Target, a type VI secretion protein from Bacillota: MSNLEKRALRAGSFVHNNGKVLRTVNILRLKYNKLTGVQSVLEDDGIAEDEFLDSVNFLAEEGYIHLRRISNKEPAALADTDYTALEAKLTGKGIRLLAGGIEDDMIEV

Starting binder, a nanobody (VHH): QLQLVESGGGLVQAGGSMRLSCAASRNIALYEVGWHRQAPGKQRELVAKIFDESTDYADSVKGRFTISRDNTKNTVYLQMNSLKVEDTAVYYCAALIVFSTKYYWGQGTQVTVSS

Structure prediction before any mutation:
């Protein structure tokens, strides 16, 4: 398999993973869900921890999810805090994406 | 993969009580978790299920059985009161992701209710 083909497969996985993470964060709608719980569900789909974290970071940076610390409910980033101490909830933009009101070619919902 | 281990089964007299536990190998807070049972010669049937704080029960056990969870221990419980001989079965714990049809099953624990 060529390096170009490997990159295309990883890009396709990333797009697919982003959608799975987005839907999983929204399982308990209107609630912040612990990232350990979200990761647990995605592990069953064969998504590795590093792939999970890549998608969470992308979704947070693009404004599709809020991230906050479980302990004090303050906004946080993966760069500053271990994911086991974080929880997430969809933003309004994330909800619109799930509902089909907007599109993002990097997210297969 | 997600592992589920049931415990707490055994022999109990009719009218007695018993609590089953289902310990998960990972965080199951986002799973629907249920107890199913299978009596000899019968089909496996749902007894109780819990998703977040929402619970549901088979008519045959309403008012006698209570399902609950402790997410800090990744464990789901089935409290069985006022047991009847008809409750004799192997009890299985099962977990399901709500947008999936894939179930994860434990190996079961025997509950035997004697008169």

The site was largely helical. Target Ile27, Leu28, Val38 and Val41 offered a hydrophobic surface, accompanied by basic Lys20, Arg23 and Lys31, polar Ser40, and acidic Glu43, Asp44 and Asp45. Numbering runs sequentially along each chain, not by an antibody scheme. All structures and binding effects were computed, not measured. Each trial made replacements in the parent, the best binder up to that point.

Trial 1 tested R26T/Y31M in CDR1. Arg26 had hydrogen-bonded to target Ser40 and formed salt bridges with Glu43 and Asp44, while binder Tyr31 had touched target Val41 and hydrogen-bonded to Asp44. Against the parent, the variant was predicted to bind far more weakly. No reliable pose emerged, and lost polar contacts at either position could have been responsible.

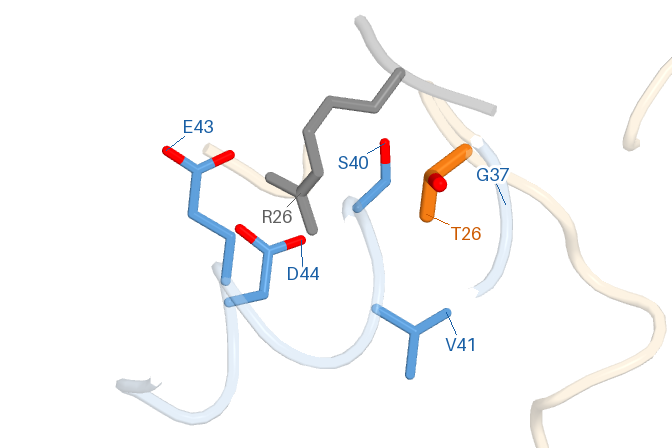
R26T near target Ser40, Glu43 and Asp44, with the old side chain gray, the new one orange and target residues blue. In every panel, a dashed line is a polar contact in that particular model; the text follows the consensus of the predictions, so the two can differ.

Trial 2 made D52L in CDR2, where Asp52 had rested against target Leu28 and formed a salt bridge with Lys31. The target was expected to be bound far worse than by the parent. The variant could not be placed with confidence. Leucine is similar in size but uncharged, which suggested that the salt bridge mattered.

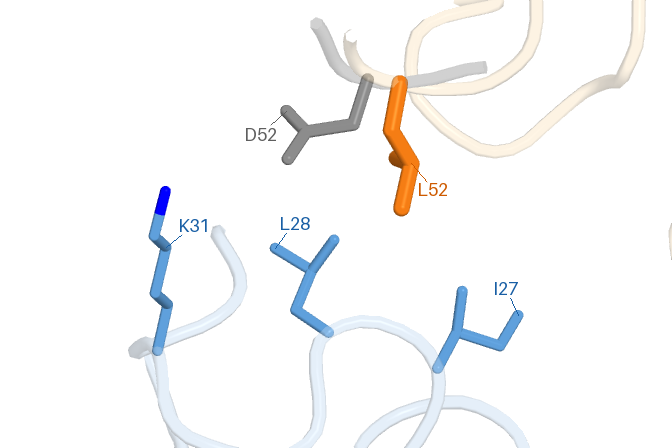
D52L beside target Ile27, Leu28 and Lys31.

Trial 3 tested L30F/F99Y. Leu30 had sat among target Ile27, Leu28, Asn33, Gly37, Val38 and Val41, and Phe99 in CDR3 had touched target Ile27. The complex showed greatly impaired predicted binding. Phe30 lost target Leu28, Tyr99 added contact with target Arg23 and a hydrogen bond to Thr24, and binder Asn27 left target Thr36. The larger ring at position 30 may have displaced CDR1, although neither replacement was isolated.

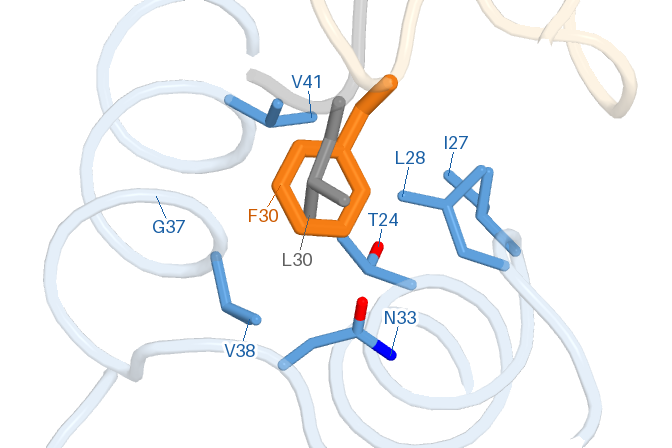
L30F among target Ile27, Leu28, Val38 and Val41.

Trial 4 introduced R26D/Y104R. Arg26 had engaged target Ser40, Glu43 and Asp44, and Tyr104 in CDR3 had lain against the same aspartate. The variant was predicted to bind much more weakly than the parent. Its pose was uncertain. Asp26 would plausibly be repelled by the target's acidic residues, though its effect could not be separated from that of Arg104.

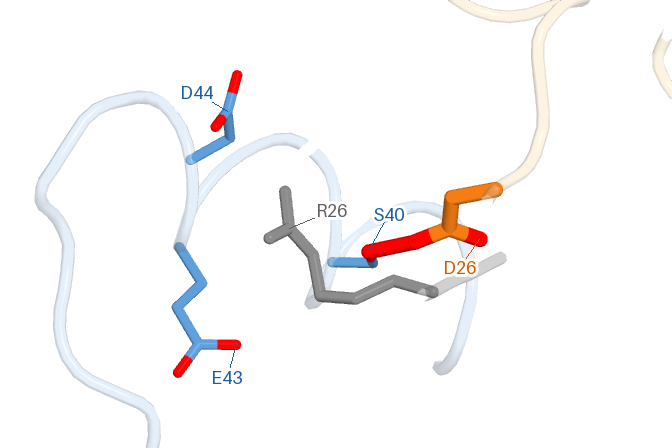
R26D near target Ser40, Glu43 and Asp44.

Trial 5, R26S/L30F, replaced the arginine facing target Ser40, Glu43 and Asp44 and the leucine on the hydrophobic surface. The target was expected to be bound worse than by the parent. Ser26 hydrogen-bonded to target Asp44, Phe30 reached target Thr24 but again lost Leu28, and binder Asn27 lost its bonds to target Thr36 and Ser40. This too was consistent with a displaced CDR1, without singling out either replacement.

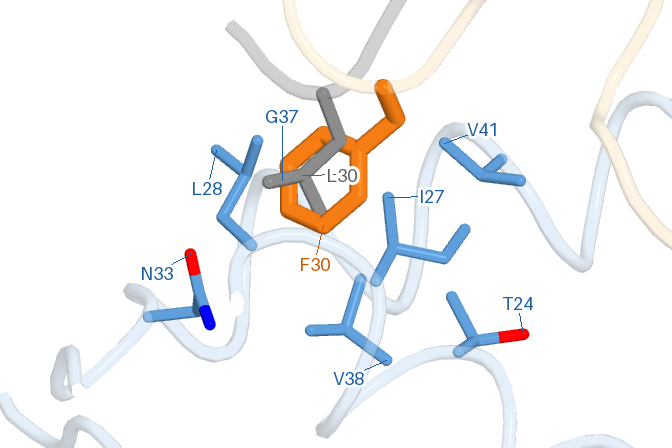
L30F among target Thr24, Ile27, Leu28 and Val38.

Trial 6 tested N27S/Y104R. Asn27 had touched target Gly37 and hydrogen-bonded to Thr36 and, through its backbone, Ser40; binder Tyr104 had contacted target Asp44. The complex showed improved predicted binding, and the variant became the parent. Arg104 formed a salt bridge with target Asp44 and hydrogen-bonded to its backbone. Binder Ser27 kept only the bond to target Ser40, while binder Arg26 lost its own bonds to that serine. The new charge pair may have outweighed these losses, but the replacements were not separated.

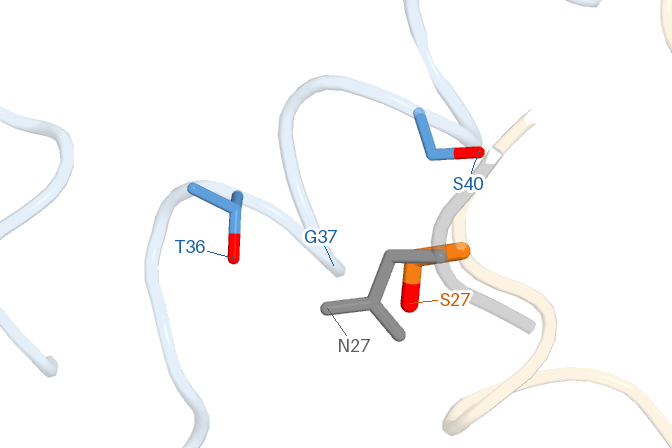
N27S beside target Thr36, Gly37 and Ser40.

Trial 7 made R26Q/S27Q. In this parent, Arg26 had touched target Ser40 and paired with Glu43, and the backbone of binder Ser27 had bonded to target Ser40. Variant and parent were predicted to bind about equally, so the parent was kept. Gln26 hydrogen-bonded to target Ser40, and Gln27 added contacts with target Thr36 and Gly37, perhaps just offsetting the lost salt bridge.

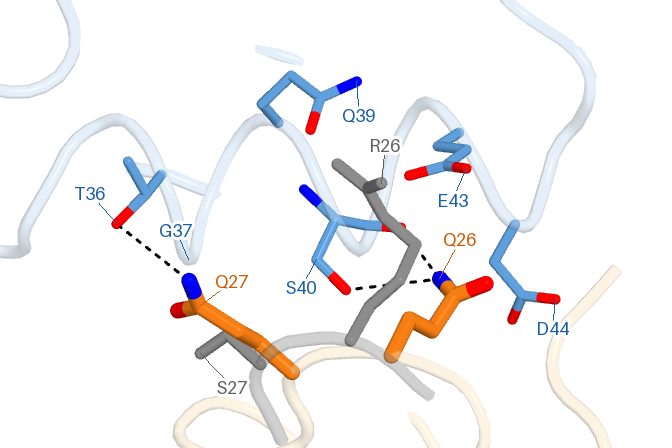
R26Q/S27Q near target Thr36, Gly37, Ser40 and Glu43.

Trial 8 tested Y31P, replacing the tyrosine that lay on target Val41 and hydrogen-bonded to Asp44. The target was expected to be bound far worse than by the parent. Pro31 only grazed target Val41. Binder Ile97 and Phe99 lost hydrophobic contacts, although binder Val98 reached target Ile27. Proline lacks the aromatic ring and hydroxyl and constrains the backbone, so it probably disturbed both the local fit and the seating of CDR3.

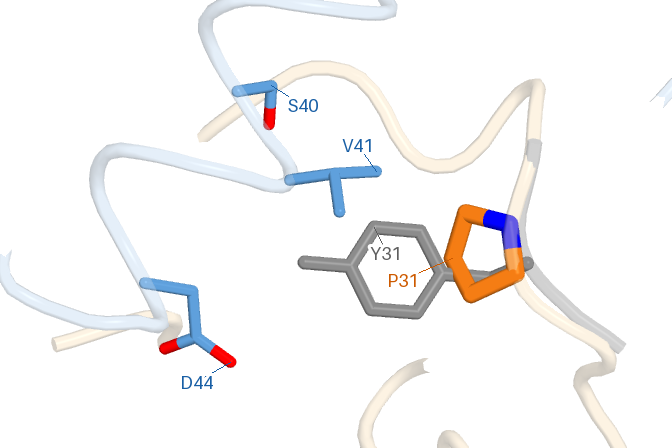
Y31P beside target Ser40, Val41 and Asp44.

Trial 9 introduced R26Q/S27N. Both old residues had contacted target Ser40, and the arginine had also paired with target Glu43. The complex showed improved predicted binding, and both replacements were carried forward. Gln26 hydrogen-bonded to the side chain and backbone of target Ser40, the restored Asn27 kept the backbone bond, and binder Leu30 lost target Val41. Only position 27 differed from trial 7, so asparagine was favored over glutamine here, a preference the contacts did not explain.

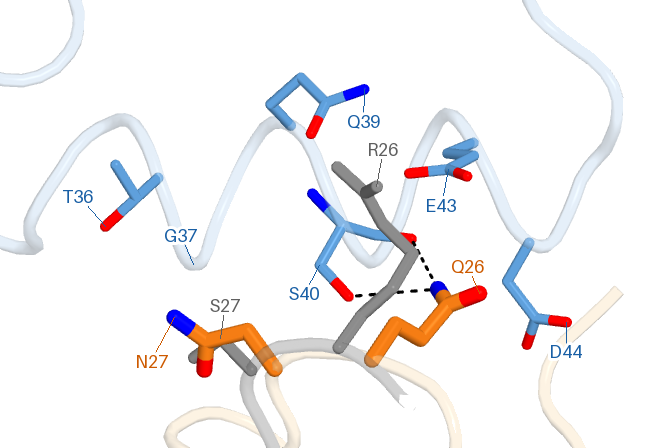
R26Q/S27N near target Gly37, Ser40 and Glu43.

Trial 10 made F51L in CDR2, where Phe51 had covered target Ile27 and Leu28. The variant was predicted to bind more tightly than the parent and took its place. Leu51 touched only target Ile27, binder Asn27 gained target Gly37, and framework Leu2 stopped packing against target Asp44. The smaller hydrophobic side chain may have let the loops settle more comfortably.

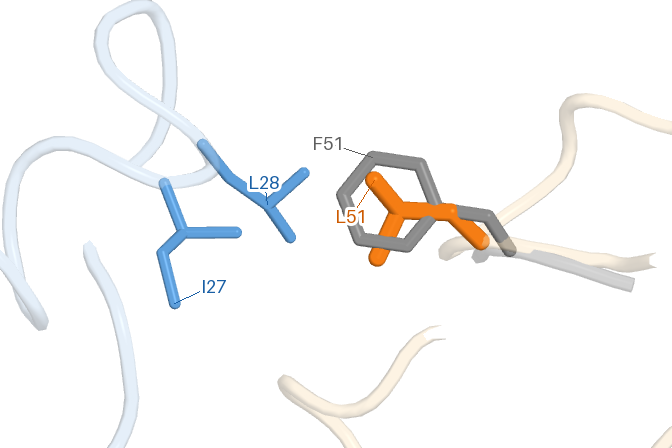
F51L beside target Ile27 and Leu28.

Trial 11 tested V98W in CDR3, where Val98 had touched target Ile27. The target was expected to be bound worse than by the parent. Trp98 kept that contact but binder Leu51 lost it, while binder Tyr31 gained packing against target Asp44. The bulky indole may have crowded the binder residues gathered around the target isoleucine.

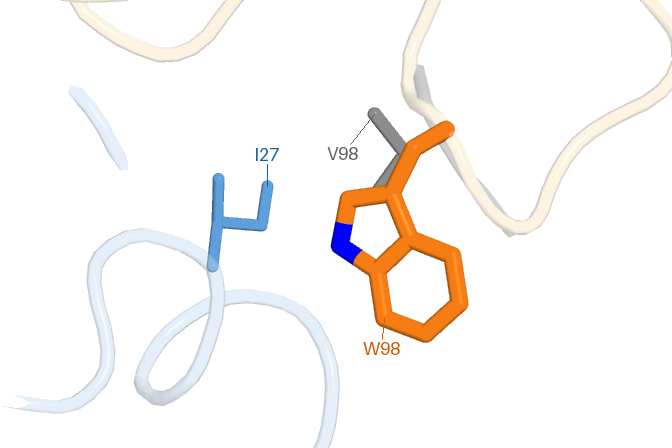
V98W beside target Ile27.

Trial 12 introduced F99T/R104Y. Phe99 had lain across target Lys20, Arg23, Thr24 and Ile27, and binder Arg104 had paired with target Asp44. The complex showed impaired predicted binding. Thr99 made no persistent contact, Tyr104 touched and hydrogen-bonded to target Asp44, and binder Leu51 lost target Ile27. Threonine was probably too short and polar to stand in for the ring, although the missing salt bridge could also have contributed.

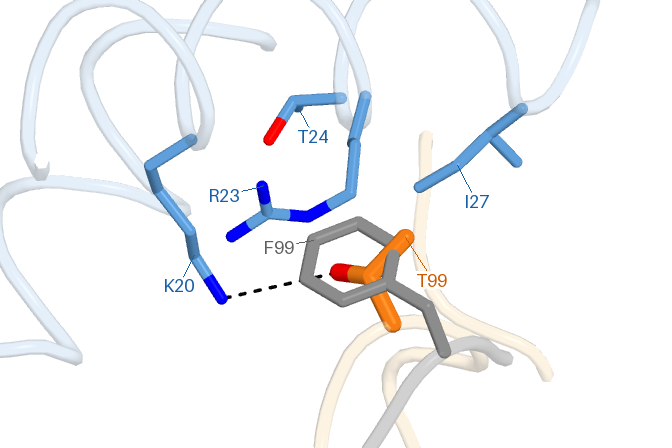
F99T near target Lys20, Arg23, Thr24 and Ile27.

Trial 13 tested F99I/Y103E, replacing the same phenylalanine and a CDR3 tyrosine that had no lasting target contact. The variant was predicted to bind about as tightly as the parent, which was retained. Ile99 contacted target Lys20, Arg23 and Ile27, its backbone bonding to the arginine, while binder Glu103 remained unengaged. Binder Ser100 gained a hydrogen bond to target Asp45, and binder Ile97 shifted from the hydrophobic surface to target Asp44. An aliphatic side chain thus appeared adequate at position 99, at least in this combination.

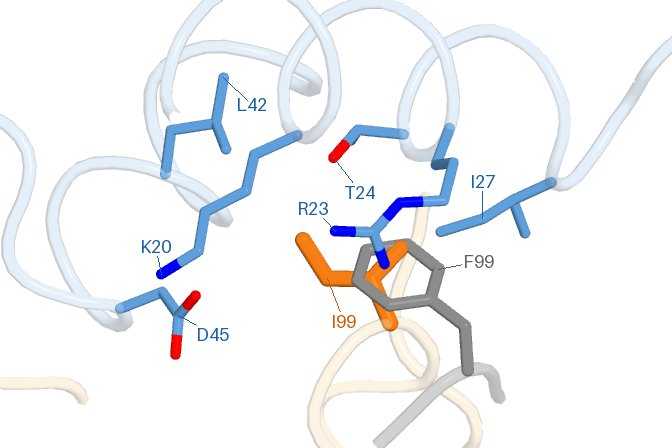
F99I near target Lys20, Arg23 and Ile27.

Trial 14 made L30T, replacing the leucine that rested on target Leu28 and Val38. The target was expected to be bound far worse than by the parent. No dependable pose was obtained. The shorter, more polar threonine probably covered this hydrophobic surface poorly.

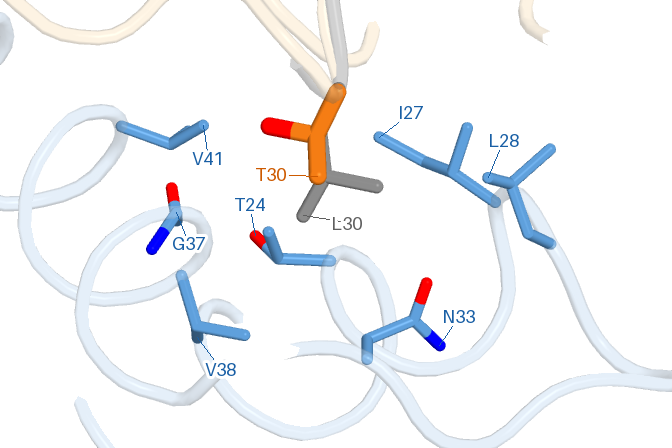
L30T laid onto the parent's pose, near target Ile27, Leu28, Val38 and Val41.

Trial 15 introduced L30E/I97L, altering that leucine together with CDR3 Ile97, which had touched target Ile27 and Val41. The complex showed severely impaired predicted binding, and its geometry was uncertain. Burying a carboxylate among hydrophobic residues was a likely cause, but an effect of Leu97 could not be excluded.

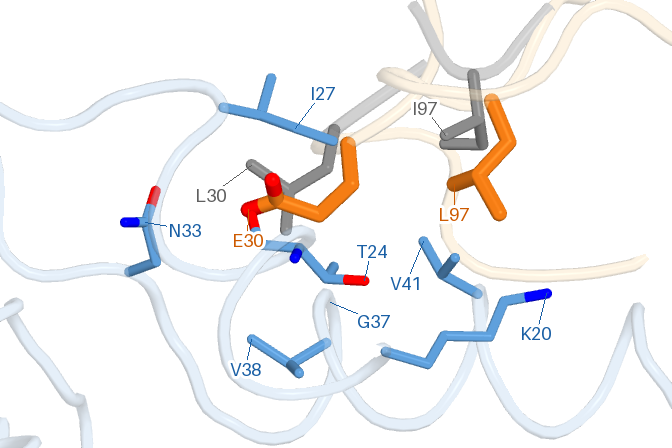
L30E/I97L laid onto the parent's pose, near target Ile27, Val38 and Val41.

Trial 16 tested R104H. Arg104 had formed a salt bridge with target Asp44 and bonded to its backbone. Variant and parent were predicted to bind about the same, and arginine was kept. His104 hydrogen-bonded to target Asp44, and binder Asn27 lost target Gly37. A hydrogen bond therefore seemed able to substitute for the charge pair.

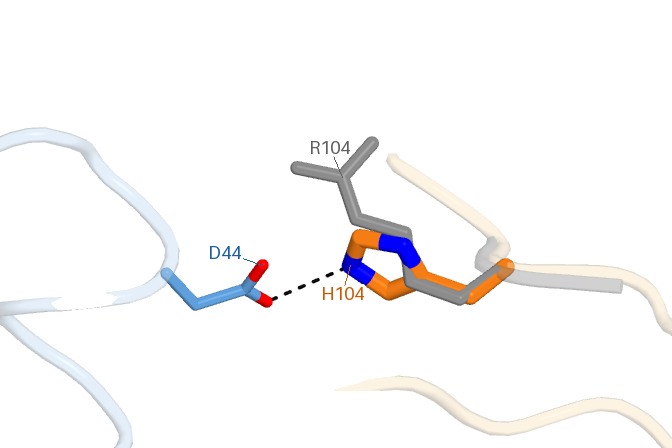
R104H beside target Asp44.

Trial 17 made Q26Y/D52M. Gln26 had hydrogen-bonded to target Ser40, and binder Asp52 had touched target Leu28 and paired with Lys31. The target was expected to be bound much worse than by the parent. The variant could not be positioned reliably. As in trial 2, losing the charge at position 52 may have been enough, though the bulk of Tyr26 could have added to the effect.

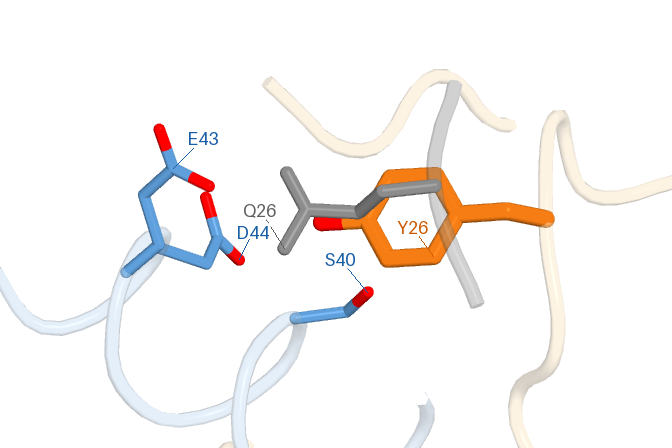
Q26Y near target Ser40, Glu43 and Asp44.

Trial 18 tested D52Q, replacing only the aspartate that engaged target Leu28 and Lys31. The complex showed greatly impaired predicted binding. Gln52 still touched target Leu28 but formed no salt bridge. Binder Asn27 lost target Gly37, and binder Tyr31 gained packing against target Asp44. Polarity without negative charge appeared insufficient at position 52.

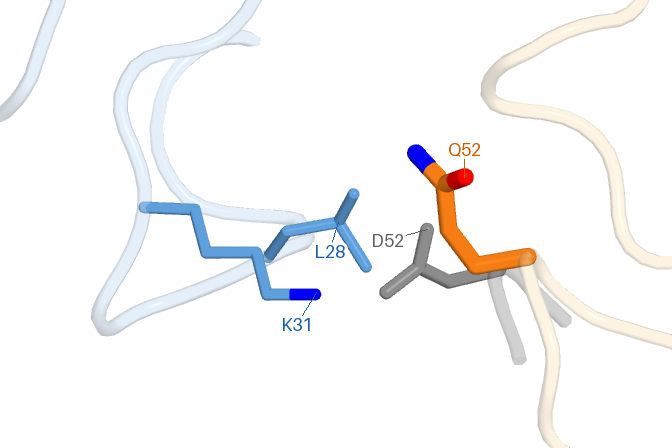
D52Q beside target Leu28 and Lys31.

Trial 19 introduced L30G/R104G. Leu30 had contacted target Leu28 and Val38, and binder Arg104 had held target Asp44. Against the parent, the variant was predicted to bind far more weakly. No trustworthy pose resulted. Removing both side chains presumably sacrificed hydrophobic and charged contacts together and may have loosened the loops.

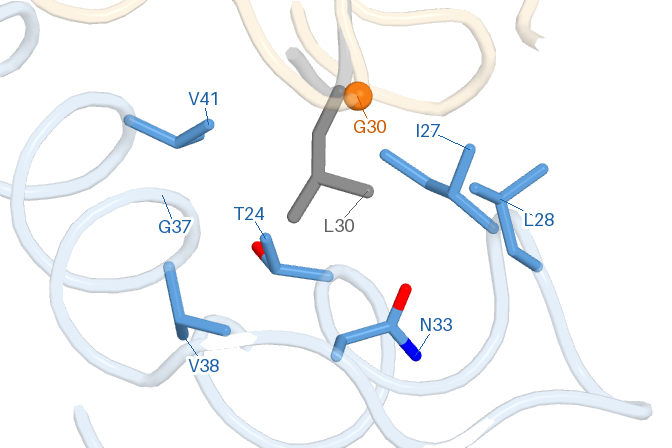
L30G laid onto the parent's pose, near target Ile27, Leu28, Val38 and Val41.

The highest-ranked design was the trial 10 variant, which differed from the start by R26Q/F51L/Y104R. It was predicted to bind far better than the start, with a confidently modelled interface.

Its sequence was: QLQLVESGGGLVQAGGSMRLSCAASQNIALYEVGWHRQAPGKQRELVAKILDESTDYADSVKGRFTISRDNTKNTVYLQMNSLKVEDTAVYYCAALIVFSTKYRWGQGTQVTVSS

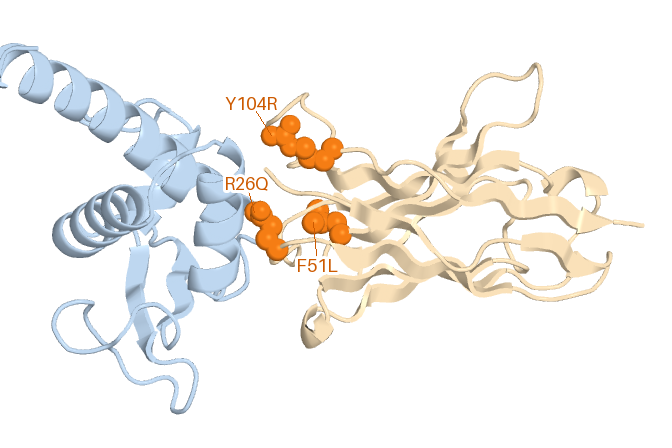
The whole final complex, with the target pale blue, the binder pale orange and the side chains that differ from the start as orange spheres.

Overall, the predictions favored a binder that covered the target's hydrophobic surface without crowding it and paired with the charges nearby. The clearest preferences were for leucine at binder position 30 against target Leu28 and Val38, and for aspartate at position 52 opposite target Lys31. Binder Tyr31 linked target Val41 and Asp44, although only proline was tested there alone. Binder Leu51, Ile97, Val98 and Phe99 surrounded target Ile27, with leucine preferred to phenylalanine at 51, valine preferred to tryptophan at 98, and a sizeable hydrophobic residue apparently suited to 99.

Among the polar contacts, the predictions favored binder Gln26 and Asn27 together at target Ser40, and arginine or histidine at binder position 104 facing target Asp44. Binder Lys102 also paired with target Asp45 but was never varied. The changes they argued against were removing the charge at 52, placing a small or polar residue at 30, and introducing proline at 31 or tryptophan at 98. Phenylalanine at 30 and aspartate at 26 also looked unfavorable, though only in combination with other replacements.